The target is a TIGR03085 family protein from Mycobacteriales, possibly just one domain of it: MPWVRSFASLSEFFVHHEDVRRANRLGPRDDLTPALENALWRNVQRGSRFLSRRIDEVGLDIVWRGTQQRITVRTGDPVAELNGSPGELLLYLFGRQAAAQVAVSGPQAAVDAVRNARFGM

The starting binder is a nanobody (VHH), numbered sequentially along its chain: EVQLVESGGGLVQPGGSLRLSCTASGMTSSLFIRGWYRQAPGNQRELAATIFDEKLTVYADSVKGRFTISRDKNTVYLQMNSLKPEDTAVYYCHLLRISEDEDDKQYWGQGTQVTVSS

Co-folded model of the target and the binder:
């Protein structure tokens, strides 16, 4: 993957930094500040429709684990749910589905559609 | 508005050291990612190092173990040790301001020349 000429956004910075950490066998961070988590969540909200655009026939909801914050990213039937922390959700949406600790739930057809989709830019 | 002032570049022999400084003014109580990028003649601008707070750092592979990024208040530093001719470039201070209401915004310094030559 070619180097980014500059990090133009928090999302680019975070995903790159996590790619390096996960390549070094580190797990999800436990040291994110509330300000950073809120900023990552805003980026999940802003970017999730585009990053999930290859999902056509099923709906998709995204939930910040342990909160009441839920967004409907794609309408459809049946509906799958992604549940995780903002950083893990962002990592998942940027195509790092194997490394991200995100729970995928819902009717099997929706879960399969999400698992088979290519997320990301 | 954020303004960035760089210093510390110059001419040094291979194996030498330099310390770049970049002081930001006009910063608010926002989240910031700060860093150093470099551009050698004929090449595209590339990352050298970035830092978020004091723990979250990223280095280009070509500088790992030789360069150290750090910050103190409104100033970010790049300590460059064991310099090689390949490190010759204009070094740019970079600041990414993370906004709640708007797109994140980039700011760049004017650049400072680093030349590593016998």
């Amino acid at each position: 993957m070619p180097w980014v000429r500059s990090f133009a956004s928090l999302s680019e910075f975070f995903v790159h930094h996590e790619d390096v950490r996960r390549a070094n066998r580190l797990g999800p961070r436990d040291d994110l500040t509330p300000a950073l988590e809120n900023a990552l969540w805003r980026n999940v909200q802003r970017g999730s429709r585009f990053l999930s655009r290859r999902i056509d026939e099923v709906g998709l909801d995204i939930v910040w684990r342990g909160t009441q914050q839920r967004i409907t990213v794609r309408t459809g039937d049946p509906v799958a749910e992604l549940n995780g922390s903002p950083g893990e959700l962002l990592l998942y949406l940027f195509g790092r589905q194997a490394a991200a600790q995100v729970a995928v739930s819902g009717p099997q057809a929706a879960v399969d559609a999400v698992r088979n989709a290519r997320f990301g830019m | 508005e954020v303004q960035l002032v760089e210093s510390g570049g110059g001419l040094v022999q291979p194996g030498g050291s330099l310390r770049l400084s970049c002081t930001a003014s006009g910063m608010t109580s926002s989240l910031f990612i700060r860093g150093w990028y470099r551009q050698a003649p004929g090449n595209q601008r590339e990352l050298a190092a970035t830092i978020f707070d004091e723990k979250l750092t990223v280095y280009a592979d070509s500088v790992k173990g030789r360069f150290t990024i750090s910050r103190d208040k409104n100033t970010v530093y790049l300590q460059m040790n064991s310099l090689k001719p390949e490190d010759t470039a204009v070094y740019y201070c970079h600041l990414l301001r993370i906004s709640e209401d708007e797109d994140d915004k980039q700011y760049w310094g004017q650049g400072t020349q680093v030349t590593v030559s016998s």

On the target, the site runs from a loop at R5 to S9 into a helix carrying L10, F13, F14, H16 and H17. It also takes in a loop around R29 and a helical stretch from L36 to R46. The binder's CDR1 and CDR2 gather around target F13 and H17, while CDR3 reaches from target A8 to R46 and framework residues meet target S6 and F7.

All structures and outcomes here are model predictions, plausible but untested. Each step is compared with the incumbent, the best design up to that point.

## Step 1: Y59N

With Y59N introduced, predicted affinity for the target falls. Binder Y59, in CDR2, has no consistent target contact, and the variant cannot be placed reliably, so contacts don't explain the loss. The starting design stays.

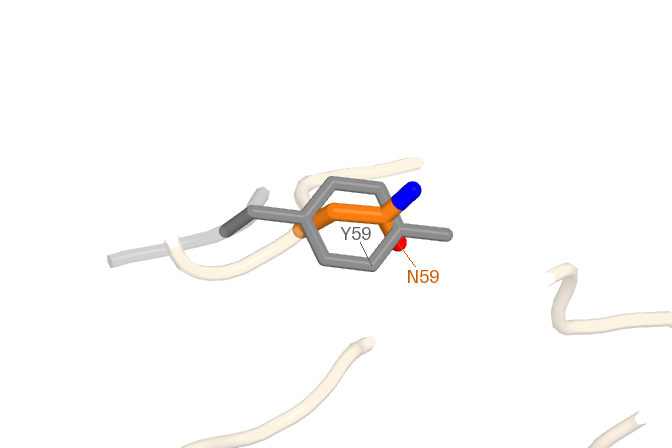
Y59N has no target residue near enough to draw; in the close-ups, old side chains are gray, new ones orange and target residues blue. Only one of the repeated predictions is pictured each time, with dashes for its possible hydrogen bonds; the description keeps to bonds found in a majority of the models.

## Step 2: I33L and L96F

With I33L and L96F in place, the target is predicted to be engaged far worse than by the incumbent. Binder I33 in CDR1 rests against target F13, and binder L96 in CDR3 lies over target A8 and S9. The variant's pose is uncertain. A phenyl ring might crowd that loop, but the substitutions can't be separated, and both are dropped.

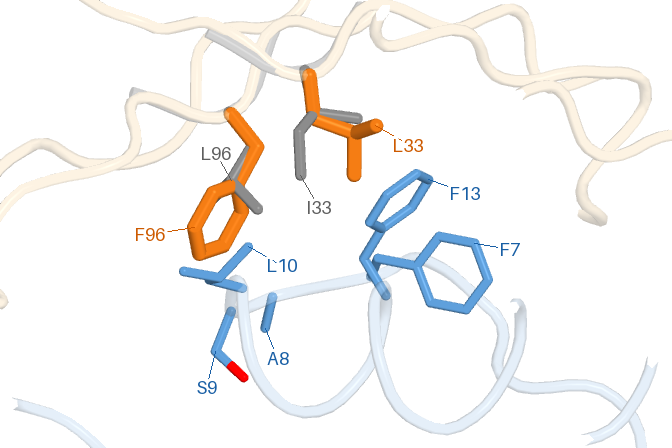
I33L and L96F, overlaid on the earlier pose, with target F7, A8, S9, L10 and F13.

## Step 3: E100Q

Once E100Q is introduced, the modelled interaction persists essentially unaltered. Binder E100, in CDR3, leans on target R42 and makes a backbone hydrogen bond to target R46. Q100 instead bonds through its backbone to R42, as binder S99 now does too. Since these bonds need no side-chain charge, the acid looks dispensable. With nothing gained, E100 stays.

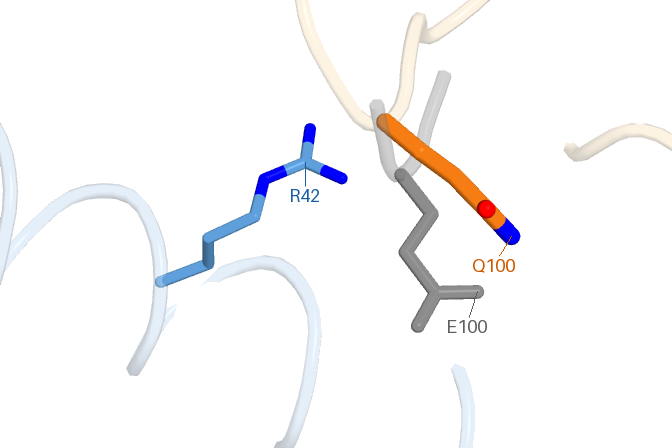
E100Q beside target R42.

## Step 4: I33Y and D101E

The change is I33Y with D101E, and the predicted hold on the target is much looser. Binder I33 contacts target F13, while binder D101 in CDR3 only grazes target R46. No dependable pose emerges. Tyrosine adds bulk and a hydroxyl at a hydrophobic contact, which seems more disruptive than lengthening a peripheral acid, though neither is tested alone. Both are discarded.

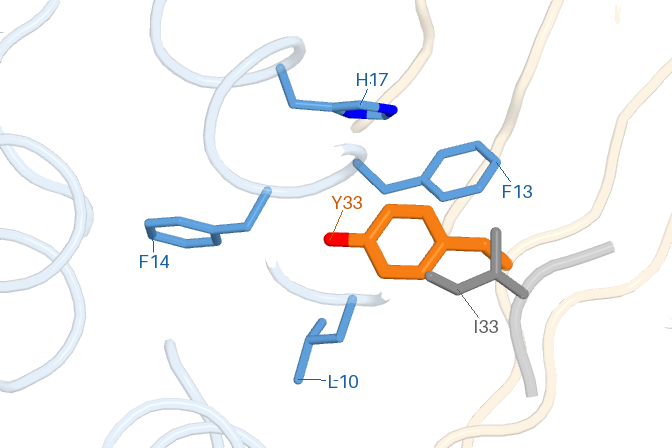
I33Y with target L10, F13, F14 and H17.

## Step 5: L31N and V58F

According to the model, L31N with V58F greatly decreases binding. Binder L31 in CDR1 touches target A35, and binder V58 in CDR2 sits against target H17. The model cannot settle on a placement for the variant. Making the first contact polar or the second much bulkier could each be responsible. Neither is kept.

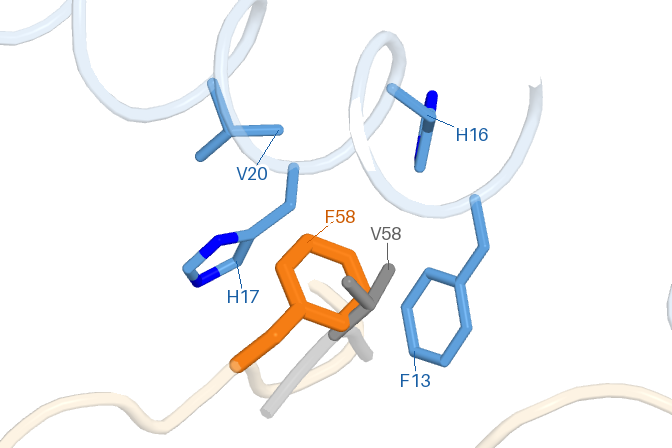
V58F with target F13, H16, H17 and V20.

## Step 6: T50D

With T50D introduced, predicted affinity drops sharply. Binder T50, in CDR2, only brushes target F13, and the variant has no trustworthy pose. The likely problem is a carboxylate beside an aromatic ring, where it would shed water without gaining a charged partner. Even a light contact can be a poor place for charge, and T50 stays.

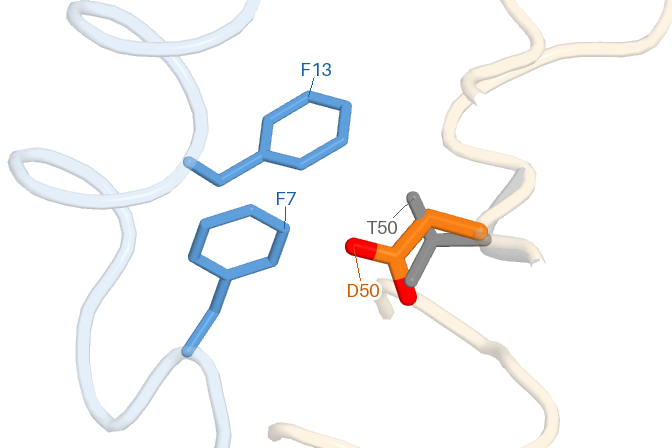
T50D, overlaid on the earlier pose, with target F7 and F13.

## Step 7: L96I and D104N

With L96I and D104N in place, modelled engagement is far worse than the incumbent's. Binder L96 covers target A8 and S9, while binder D104, also in CDR3, touches target S9 and hydrogen bonds to the backbone of target L10. The variant's position is unresolved. Both substitutions look mild, but isoleucine branches closer to the backbone and asparagine is a weaker acceptor than aspartate. Either might matter, and both are dropped.

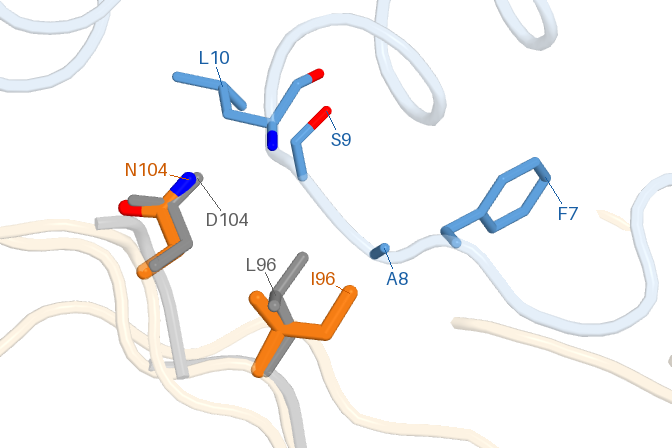
L96I and D104N, overlaid on the earlier pose, with target F7, A8, S9 and L10.

## Step 8: I33L and E100V

Once I33L and E100V are introduced, the predicted interaction weakens. They alter the binder's contacts with target F13 and with target R42 and R46, respectively, and leave no reliable pose. Glutamine was tolerated at binder position 100, but valine is short, branched and nonpolar, which may suit those arginines less. I33L could also contribute, and the incumbent stands.

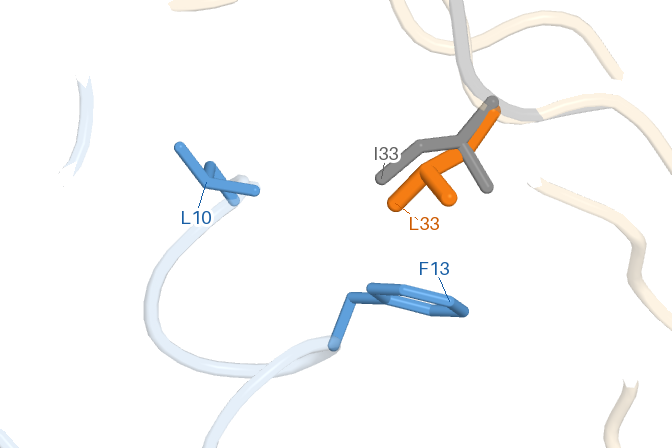
I33L, overlaid on the earlier pose, with target L10 and F13.

## Step 9: E100W and D101Q

This step makes E100W and D101Q, and the computed hold becomes much looser. Binder E100 meets target R42 and R46, with binder D101 just reaching R46. The variant cannot be positioned with confidence. Removing both acids beside the arginines may cost more than removing one, or the indole may not fit. Neither substitution is retained.

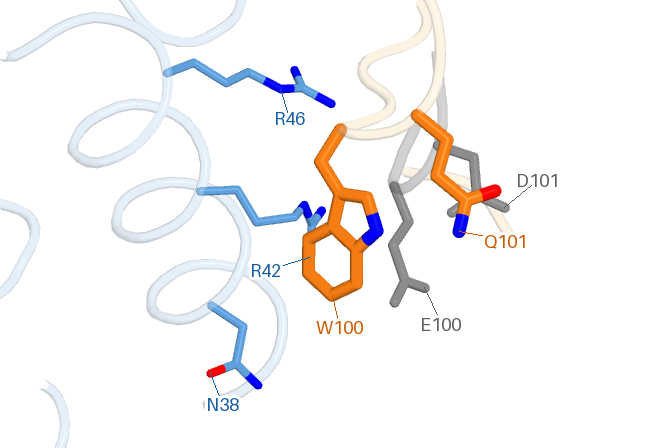
E100W and D101Q, overlaid on the earlier pose, with target N38, R42 and R46.

## Step 10: V58I

According to the model, V58I increases binding. Binder V58 contacts only target H17, whereas I58 reaches target F7, F13 and H16 as well. One extra carbon apparently fills space among these rings without the bulk of the phenylalanine tried in step 5. This design becomes the incumbent.

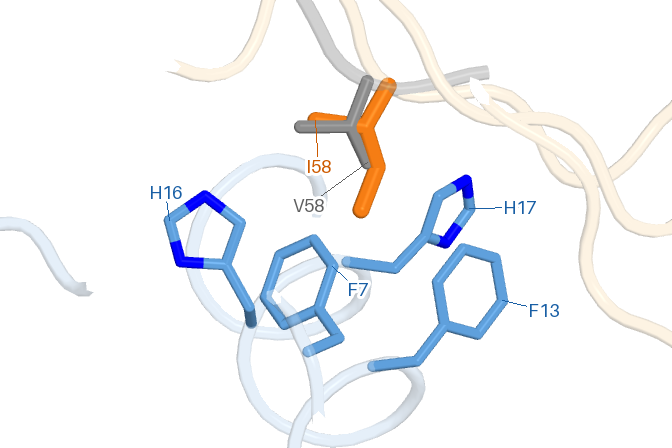
V58I with target F7, F13, H16 and H17.

## Step 11: K55F and L96Y

With K55F and L96Y introduced, predicted affinity falls steeply. Binder K55 in CDR2 makes a backbone hydrogen bond to target R29, and binder L96 lies against target A8 and S9. No convincing pose results. Phenylalanine, isoleucine and tyrosine at position 96 have now all appeared in much poorer designs, suggesting that leucine's shape matters, though each came with another substitution. The incumbent stays.

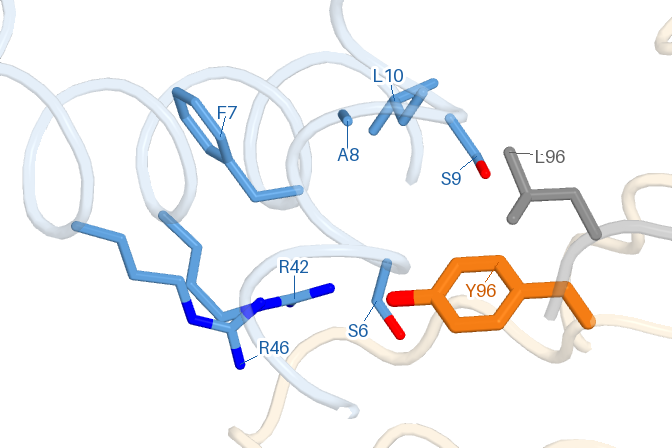
L96Y with target S6 through L10, R42 and R46.

## Step 12: L56M

With L56M in place, the target is predicted to be engaged better than by the incumbent. Binder L56, in CDR2, contacts target F13, H17 and R29. M56 keeps these and adds target F14 and L36. Its longer, flexible side chain probably reaches farther into this largely hydrophobic patch. L56M is carried forward alongside V58I.

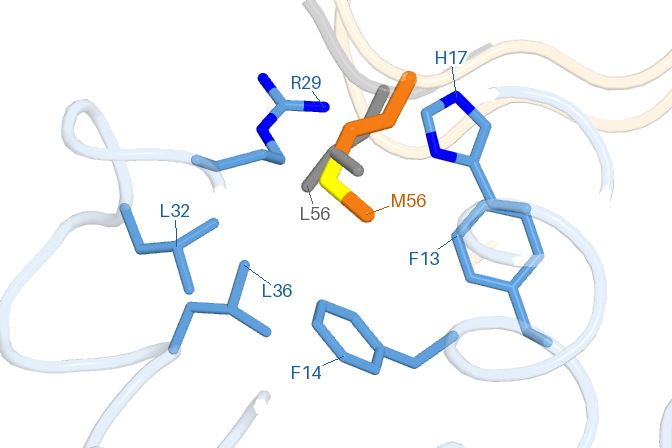
L56M with target F13, F14, H17, R29, L32 and L36.

## Step 13: Q106Y

Once Q106Y is introduced, the modelled interaction weakens greatly. Binder Q106, in CDR3, hydrogen bonds to target S6 and touches target A8, and Y106 keeps only the A8 contact. Elsewhere, binder K55, M56 and D104 lose contacts with target R29, L36 and S9, respectively, although binder E100 gains a backbone bond to target R42. Such scattered changes suggest that the ring shifts the whole binder. Q106 stays.

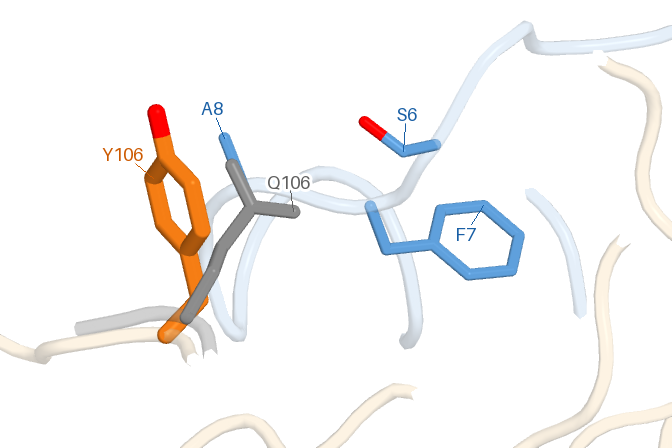
Q106Y with target S6, F7 and A8.

## Step 14: I33L and T57I

Here the change is I33L with T57I, and the predicted hold is tighter. In the incumbent, binder I33 contacts target L10 and F13; L33 keeps F13 and trades L10 for target F7. Binder position 57, in CDR2, only skims target H17 before and after, and binder K55 loses its backbone bond to target R29. These contacts don't clearly explain the gain, but both substitutions are kept.

I33L also appeared in steps 2 and 8, so those losses may reflect its partners or the earlier background.

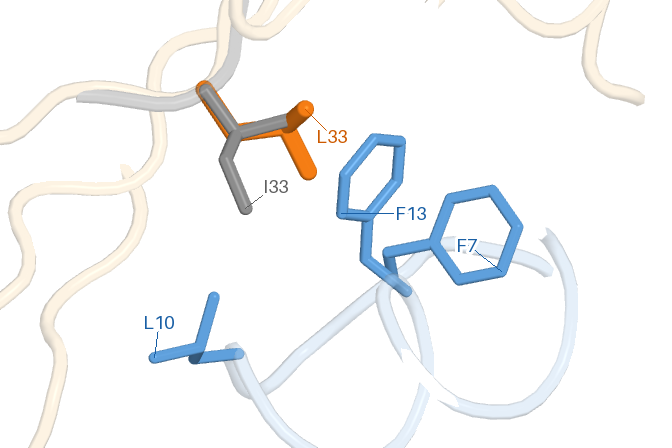
I33L with target F7, L10 and F13.

## Step 15: D104S

According to the model, D104S decreases binding. Binder D104 touches target S9 and hydrogen bonds to the backbone of target L10, whereas S104 makes only glancing contact with target A8. Serine is probably too short to reach the start of that helix, where exposed backbone NH groups typically welcome a carboxylate. The substitution is dropped.

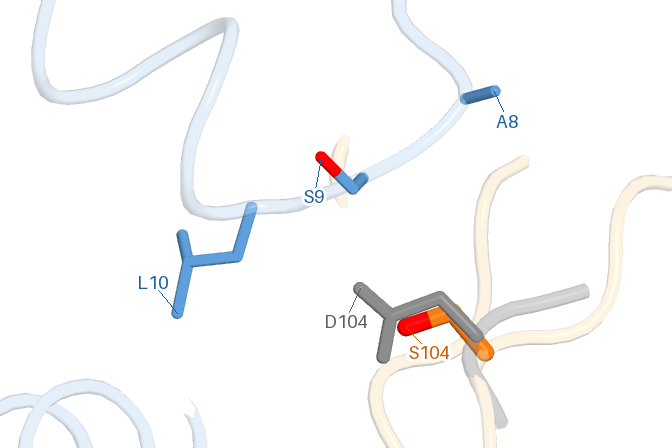
D104S with target A8, S9 and L10.

## Step 16: M56R and E100V

With M56R and E100V introduced, predicted affinity falls a long way. Binder M56 nestles among target F13, F14, H17 and R29, while binder E100 makes backbone bonds to target R42 and R46. The variant's placement is doubtful. Arginine would put positive charge in a hydrophobic patch next to R29, but E100V also featured in an earlier loss, so the cause is ambiguous. Neither is kept.

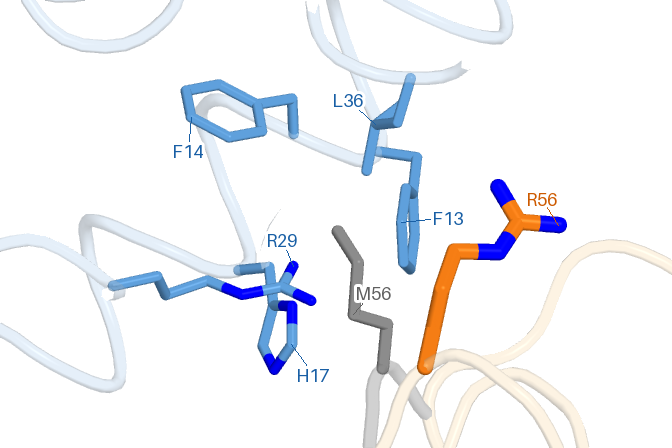
M56R with target F13, F14, H17, R29 and L36.

## Step 17: F52L and D104E

With F52L and D104E in place, modelled engagement is better than the incumbent's. In CDR2, binder L52 contacts target F13 and L36 just as F52 did. Binder E104 gives up target S9, keeps the bond to the target L10 backbone and adds a hydrogen bond to target N43. Binder L31 also gains target L36 and binder E100 bonds to target N38, while binder L33 loses target F7. Glutamate's extra reach is a plausible explanation, although F52L may contribute. Both are carried forward.

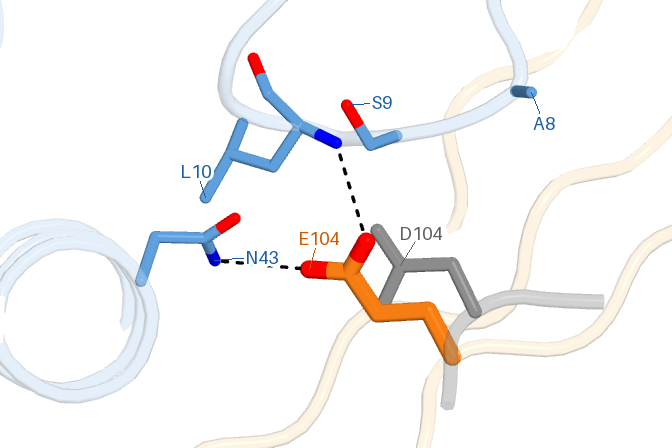
D104E with target A8, S9, L10 and N43.

## Step 18: I58N

Once I58N is introduced, the predicted interaction weakens. Binder N58 still touches target F13 and H17, and hydrogen bonds to H17 and the F13 backbone, but it loses isoleucine's contacts with target F7 and H16. Binder Y37 shifts its packing from target S6 to F7, and binder M56 regains target L36, while binder T50 and Q106 lose target F7 and A8, respectively. The new bonds apparently don't repay the lost hydrophobic packing, so I58 stays.

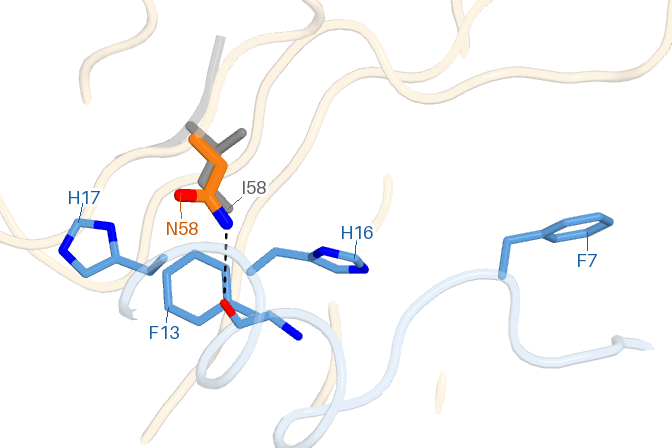
I58N with target F7, F13, H16 and H17.

## What this target wants

The best design comes from step 17 and carries I33L, F52L, L56M, T57I, V58I and D104E. It has a confidently modelled interface and is predicted to bind far better than the start.

Its sequence is: EVQLVESGGGLVQPGGSLRLSCTASGMTSSLFLRGWYRQAPGNQRELAATILDEKMIIYADSVKGRFTISRDKNTVYLQMNSLKPEDTAVYYCHLLRISEDEDEKQYWGQGTQVTVSS

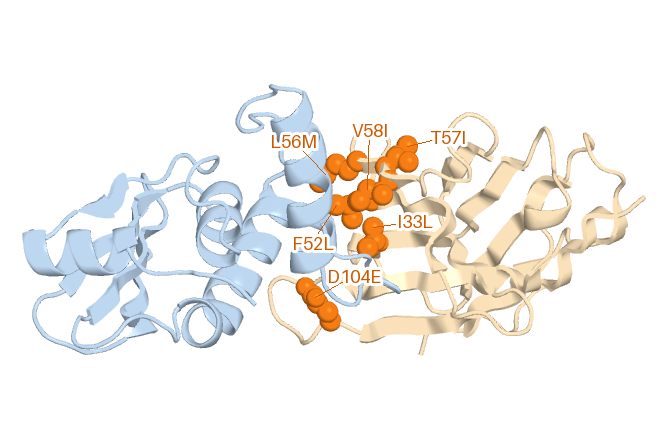
The final complex, with the target pale blue, the binder pale orange and side chains that differ from the start as orange spheres.

The predictions favor medium-sized hydrophobic side chains around target F13, supplied by binder L33, L52, M56 and I58. The clearest evidence is for isoleucine at 58, which also reaches target F7, H16 and H17, and methionine at 56, which reaches target F14. Binder T50, beside target F7 and F13, is best left uncharged.

Along the target's R5 to L10 stretch, they favor keeping binder Y37, L96, I98, Q106 and W108, although Y37, I98 and W108 were never varied. Binder position 104 appears to need an acid long enough to reach the target L10 backbone, with glutamate also reaching target N43. The rim is polar: in the final model, binder K55 forms a salt bridge with target D31, binder D103 pairs with target R42 and R46, and binder E100 bonds to target N38.

The substitutions to avoid, on these predictions, are T50D, I58N, Y59N, D104S and Q106Y. Aromatics at binder positions 33, 58, 96 and 100, valine at 100 and arginine at 56 also look unfavorable, but were only tried in pairs.